Biochemist: The target is a ferroxidase from the yeast family Saccharomycetaceae, possibly just one domain, and the binder is a nanobody.

Target sequence: MRAPPELAQLTPQAYHKQADEFLNDLLDRLEALGDERPDIIADSEYSQGVLTLSVPALGTYVINKQPPNKQIWLSSPVSGPNRYDLIDGEWVSLRDGSRLMAVLSRELGRALDNPDYAL

Starting nanobody: QVQLQESGGGLVQAGGSLRLSCAASGSTSSINYMGWYRQAPGKEREQVAGINNIGYTYYADSVKGRFTISRDNDTVYLQMNSLKPEDTAVYYCAAFDLRLFLYGDDFAYWGQGTQVTVSS

Folding the sequences together gives this model.
């Protein structure tokens, strides 16, 4: 999958704003899940562009800003590494077309035994 | 460095089975995720299955219930049952240190690939 032209025009300031908004929103949702199910989410933290998520049943996720590429990178203990670009307000993998939030929802759904789970 | 040696590919009739093996050697203590990927002619490389160092497994929807990934130390296997012509592809073993992905380097090690051809 080739990068759409709008990726080439994303400014550094817009990238940081959009990436930080996404990752802070994600952290809020993970903290809410951790409050409800501390047996599933052992820890979540966002600091200096790096979100870490500890899920004892699955392993540790690292989700980080990658400013030189204007991407968010995922290291999933379930599905391995992937990289996401901002396309039409969503973080999407150009490798496989998946949406970052959807991947995380599906994988956490496995730990929650809830195939319809959505963050 | 890590080297990956794949084996077990070949030609098989639809409905048949194959077992792929991938042996990792070298500096393998840093490897915490291994997987199988495939690339069919004219398509992008896709993940088929993965396994982490605590044994948790992942499968693409297209192979769930038919393929099983397993690991014995530094060797990973892919048992492929009920094979379909659509499974025809070059299959690649990959090994990763997911901790280093954070630093922007590609820390993937790849095998040379093994051809799997499923005839009707």
């Amino acid at each position: 999958m080739r990068a759409p032209p709008e990726l080439a025009q994303l400014t550094p300031q817009a990238y940081h704003k959009q990436a930080d908004e996404f990752l802070n929103d994600l952290l809020d949702r993970l903290e809410a899940l951790g409050d409800e199910r501390p047996d599933i989410i052992a820890d979540s933290e966002y600091s200096q562009g790096v979100l870490t998520l500890s899920v004892p049943a699955l392993g540790t996720y690292v989700i980080n800003k990658q400013p030189p590429n204007k991407q968010i990178w995922l290291s999933s203990p379930v599905s391995g590494p992937n990289r996401y670009d901002l396309i039409d307000g969503e973080w999407v993998s150009l490798r496989d077309g998946s949406r970052l939030m959807a991947v995380l929802s599906r994988e956490l759904g496995r730990a929650l035994d809830n195939p319809d789970y959505a963050l | 460095q890590v080297q990956l040696q794949e084996s077990g590919g070949g030609l098989v009739q639809a409905g048949g089975s194959l077992r792929l093996s991938c042996a990792a050697s070298g500096s393998t203590s840093s490897i915490n995720y291994m997987g199988w990927y495939r690339q069919a002619p004219g398509k992008e490389r896709e993940q088929v299955a993965g396994i982490n160092n605590i044994g948790y497994t992942y499968y693409a929807d297209s192979v769930k219930g038919r393929f099983t990934i397993s690991r014995d130390n530094d060797t990973v296997y892919l048992q492929m049952n009920s094979l379909k012509p659509e499974d025809t592809a070059v299959y690649y073993c990959a090994a990763f240190d997911l901790r280093l992905f954070l630093y922007g380097d590609d820390f993937a090690y790849w095998g040379q690939g093994t051809q799997v051809t499923v005839s009707s």

Where is the site?

Structural biologist: It spans several strands, adjoining loops and part of a helix. The structures are modeled, so every binding effect is a prediction rather than a measurement. Numbering runs sequentially along each chain, without an antibody scheme.

Biochemist: Binder Phe101, in CDR3, rests against target Trp73, Leu74, Pro81 and Arg83. Is the Phe101Glu candidate predicted to bind more tightly than the starting design?

Structural biologist: No, more weakly. Glutamate only grazes target Val62. A charged side chain probably suits this largely nonpolar patch poorly.

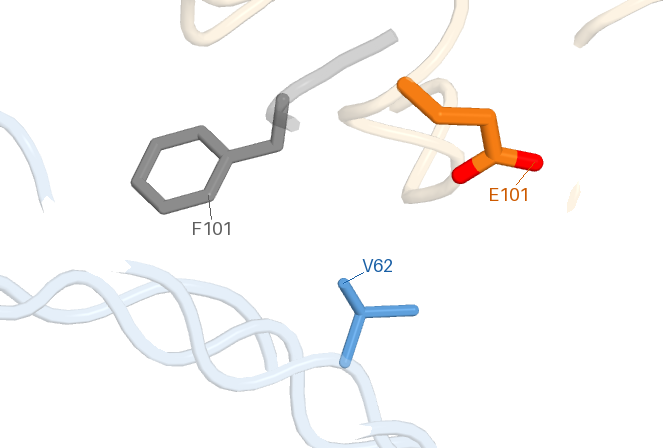
Phe101Glu near target Val62, with the old binder laid onto the new pose (old side chain gray, new orange, target blue). In every panel, a dashed line is a polar contact in that particular model; the discussion ignores those that don't recur across predictions.

Biochemist: Leu102, also in CDR3, lies against target Asn64. Does Leu102Gln improve predicted binding?

Structural biologist: Yes, and it becomes the running best. Glutamine packs against target Val62 instead. Its amide may suit these partly polar surroundings, though the contacts don't settle why.

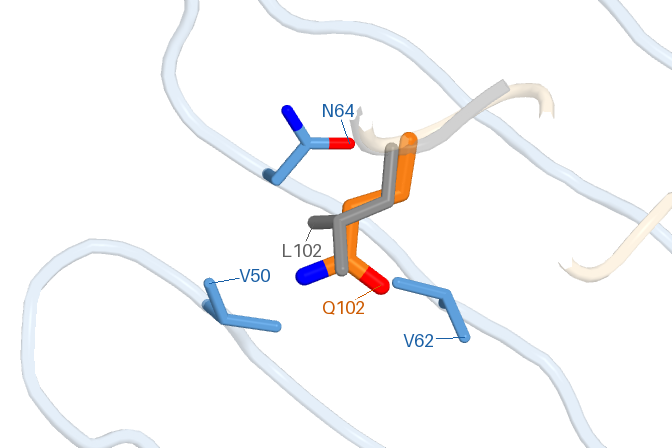
Leu102Gln with target Val50, Val62 and Asn64.

Biochemist: CDR3's Leu98 touches target Gly80 and Pro81, and its backbone hydrogen-bonds to target Ser75. Is Leu98Arg expected to harm or help?

Structural biologist: Harm, severely. No reliable binding arrangement emerges. A long, charged side chain may be hard to accommodate against this loop.

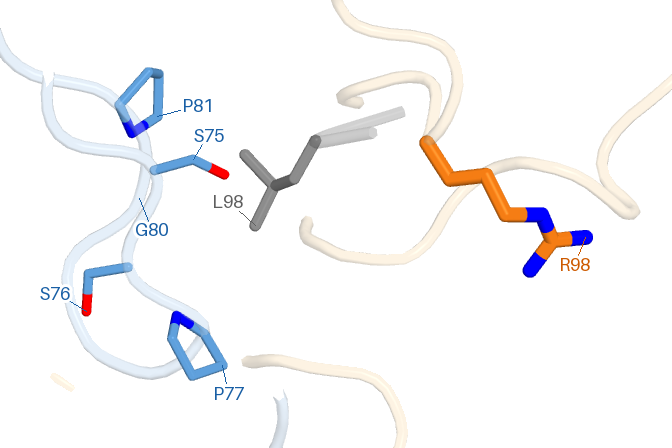
Leu98Arg laid onto the earlier design's pose, with target Ser75, Gly80 and Pro81.

Biochemist: Replacing that same leucine, is Leu98Thr predicted to bind more tightly than the running best?

Structural biologist: No, far more weakly, again without a trustworthy pose. Shorter, more polar threonine presumably cannot reproduce leucine's fit.

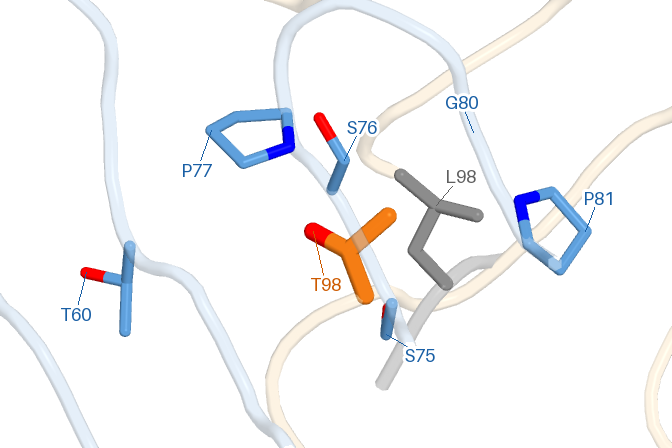
Leu98Thr with target Ser75, Gly80 and Pro81.

Biochemist: Binder Tyr58, in CDR2, covers target Val78 and Ser79. Does Tyr58Phe improve modeled binding?

Structural biologist: Yes, so it joins Gln102 in the running best. The ring keeps the same partners. The hydroxyl made no hydrogen bond to the target, so removing it may spare the cost of shedding its water.

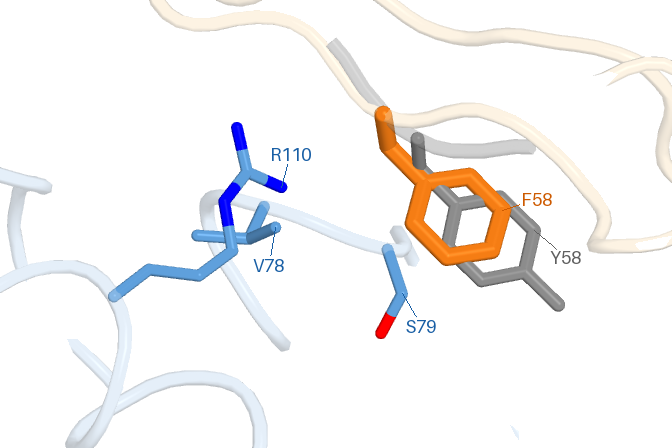
Tyr58Phe with target Val78, Ser79 and Arg110.

Biochemist: CDR1's Tyr33 lies along target Pro77 through Gly80, hydrogen-bonding to Val78's backbone. Is Tyr33Ile harmful or helpful in the prediction?

Structural biologist: Harmful. Isoleucine reaches only target Pro77, and binder Gln47 and Thr57 also lose hydrogen bonds to the target. Tyrosine's broad ring and hydroxyl likely anchor the binder on this loop.

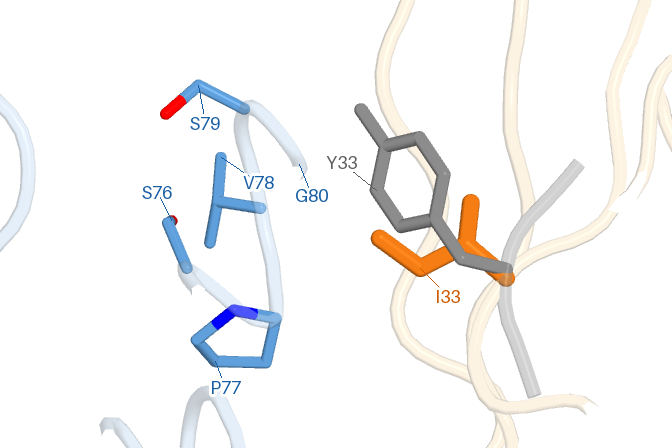
Tyr33Ile with target Pro77, Val78, Ser79 and Gly80.

Biochemist: CDR2's Tyr56 contacts target Leu58, Val78 and Arg110, hydrogen-bonding to the arginine. Is Tyr56Phe expected to bind more tightly than the running best?

Structural biologist: No, binding is essentially unchanged, so tyrosine stays. Phenylalanine keeps the packing without the hydrogen bond, suggesting that bond contributes little.

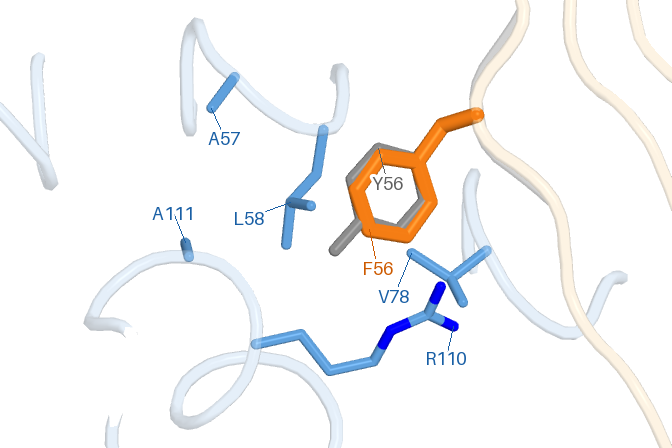
Tyr56Phe with target Leu58, Val78 and Arg110.

Biochemist: Does Tyr56Ile, removing that ring altogether, improve predicted binding?

Structural biologist: Yes, and the running best now carries it too. Isoleucine gives up target Arg110 but keeps target Leu58 and Val78. A compact, branched side chain may nestle against those hydrophobic residues better than a ring.

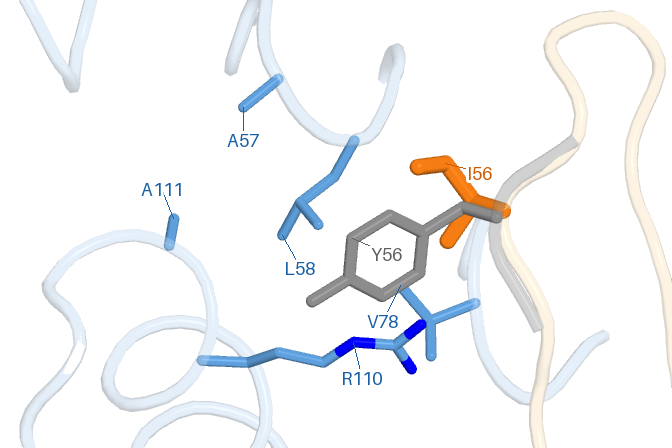
Tyr56Ile with target Leu58, Val78 and Arg110.

Biochemist: Binder Leu98 still sits against target Gly80 and Pro81. Should we expect Leu98Ser to harm or help?

Structural biologist: Harm. Serine just brushes target Ser75, and binder Asp61 loses its salt bridge to target Arg106. Lost nonpolar packing is the likely cause, although the contacts don't explain why threonine's penalty is larger.

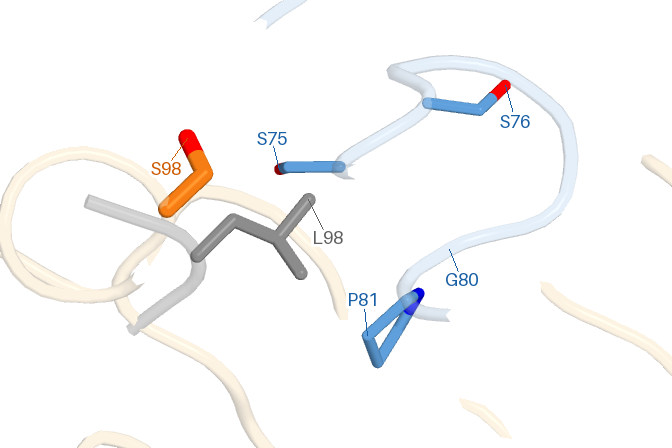
Leu98Ser with target Ser75, Gly80 and Pro81.

Biochemist: Binder Phe101 now spans target Trp73 through Ser75 and Pro81 through Arg83. Is Phe101Leu predicted to bind more tightly than the running best?

Structural biologist: No, about equally, so phenylalanine stays. Leucine retains only target Pro81, while binder Gln102 gains contacts with target Val50 and Gln66, perhaps compensating. Given the glutamate result, nonpolar character seems to matter more than the ring.

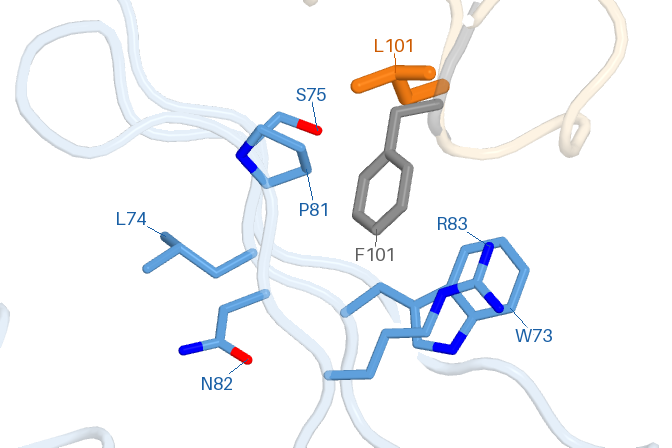
Phe101Leu with target Trp73, Leu74, Pro81 and Arg83.

Biochemist: CDR3's Phe96 also leans on target Pro81. Does Phe96Ile improve computed binding?

Structural biologist: No, it's roughly neutral and isn't kept. Isoleucine still meets the proline, though binder Leu98 loses touch with it. Either hydrophobic side chain apparently serves.

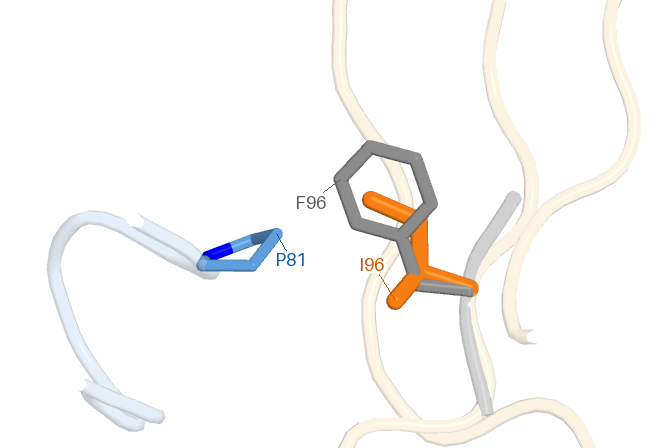
Phe96Ile with target Pro81.

Biochemist: CDR2's Asn52 hydrogen-bonds to the backbone of target Leu58 and Pro77. Is Asn52Pro harmful or helpful to the modeled complex?

Structural biologist: Harmful. Proline hardly reaches target Pro77, and binder Ile54 comes away from target Leu58. Proline cannot donate hydrogen bonds and restricts the backbone, either of which could explain the loss.

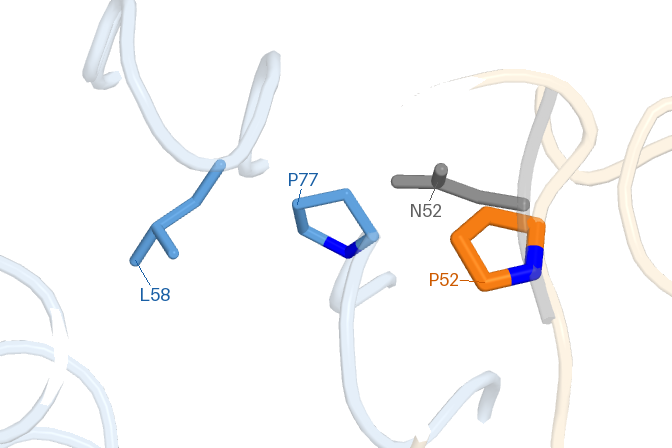
Asn52Pro with target Leu58 and Pro77.

Biochemist: Back at binder Leu98, beside target Gly80 and Pro81, is Leu98Tyr expected to bind more tightly than the running best?

Structural biologist: No, more weakly. Tyrosine keeps those partners, adds target Ser75 and Ser76, and hydrogen-bonds to Ser76's backbone. But the binder's Asp61 salt bridge disappears and its Phe101 loses target Asn82, so the extra bulk may displace other contacts.

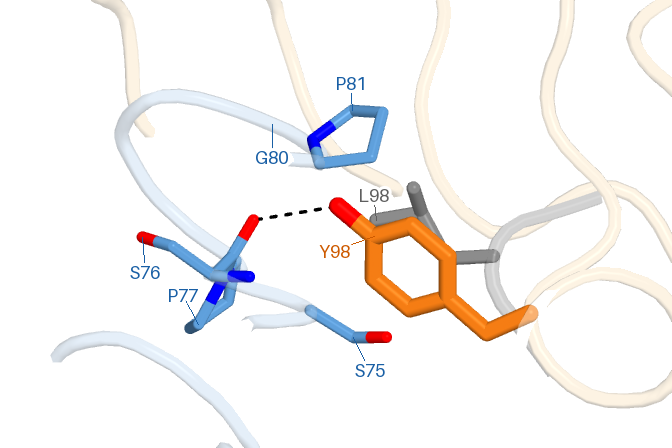
Leu98Tyr with target Ser75, Ser76, Gly80 and Pro81.

Biochemist: Binder Ile56 nestles against target Leu58 and Val78. Does Ile56Thr improve predicted binding?

Structural biologist: No, it's about even, so isoleucine stays. Threonine keeps both partners and hydrogen-bonds to target Leu58's backbone, possibly offsetting its smaller nonpolar surface.

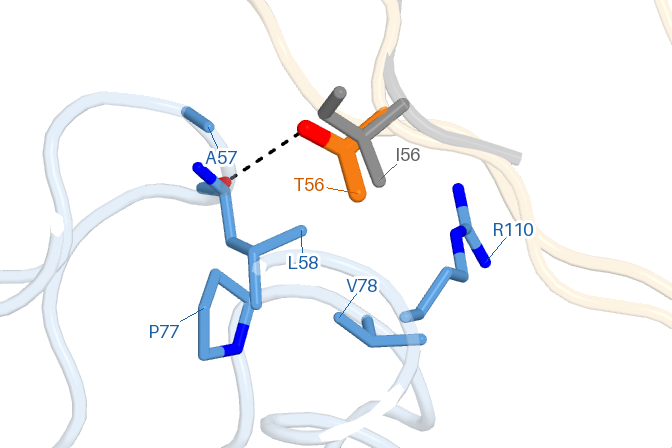
Ile56Thr with target Leu58 and Val78.

Biochemist: And is Ile56Val, trimming that same side chain, predicted to harm or help?

Structural biologist: Neither, and it isn't adopted. Valine touches only target Leu58. Isoleucine, threonine and valine all branch at the beta carbon, so that compact shape may be what counts.

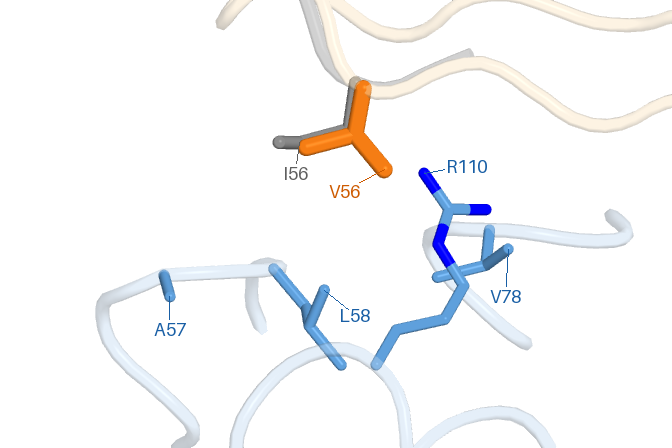
Ile56Val with target Leu58 and Val78.

Biochemist: Leu98Phe again replaces the leucine against target Gly80 and Pro81. Is it predicted to bind more tightly than the running best?

Structural biologist: No, more weakly. The ring keeps those contacts and adds target Ser75 and Ser76, but binder Phe101 loses target Ser75 and Asn82. As with tyrosine, a ring probably crowds its neighbors.

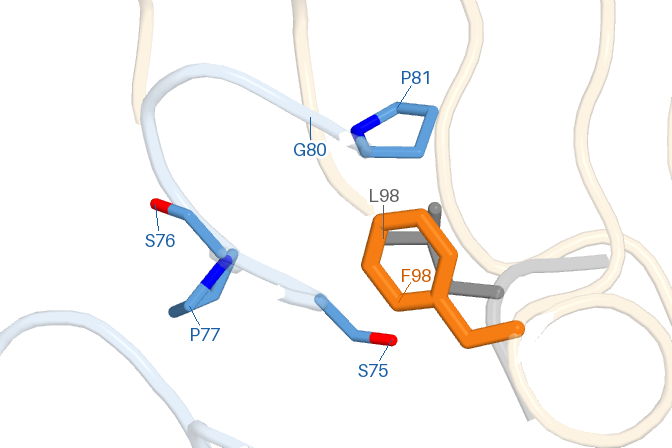
Leu98Phe with target Ser75, Ser76, Gly80 and Pro81.

Biochemist: Which candidate is best overall?

Structural biologist: The one combining Leu102Gln, Tyr58Phe and Tyr56Ile. It is predicted to bind far better than the starting design, with a confidently modeled interface.

Final sequence: QVQLQESGGGLVQAGGSLRLSCAASGSTSSINYMGWYRQAPGKEREQVAGINNIGITFYADSVKGRFTISRDNDTVYLQMNSLKPEDTAVYYCAAFDLRLFQYGDDFAYWGQGTQVTVSS

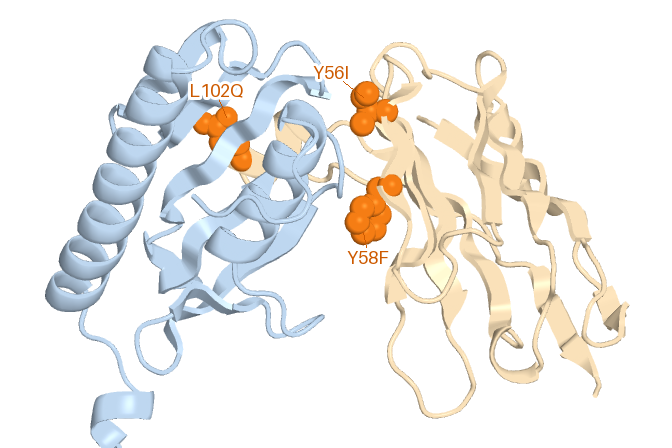
The whole final complex, target pale blue and binder pale orange, with the mutated side chains as orange spheres.

Biochemist: What does this target want from a binder?

Structural biologist: The predictions favor a close fit around the target's Pro77 to Pro81 loop. On the binder, they favor keeping Tyr33 and Asn52, which hydrogen-bond to target backbone, and especially Leu98, where every replacement tried fares worse.

They also favor hydrophobic side chains at binder positions 96 and 101, aromatic or not, phenylalanine over tyrosine at 58, a compact branched residue at 56, and glutamine over leucine at 102. They disfavor charge at 98 or 101, small polar residues or rings at 98, isoleucine at 33 and proline at 52. Extra contacts alone don't guarantee better predicted binding, particularly when others are lost elsewhere.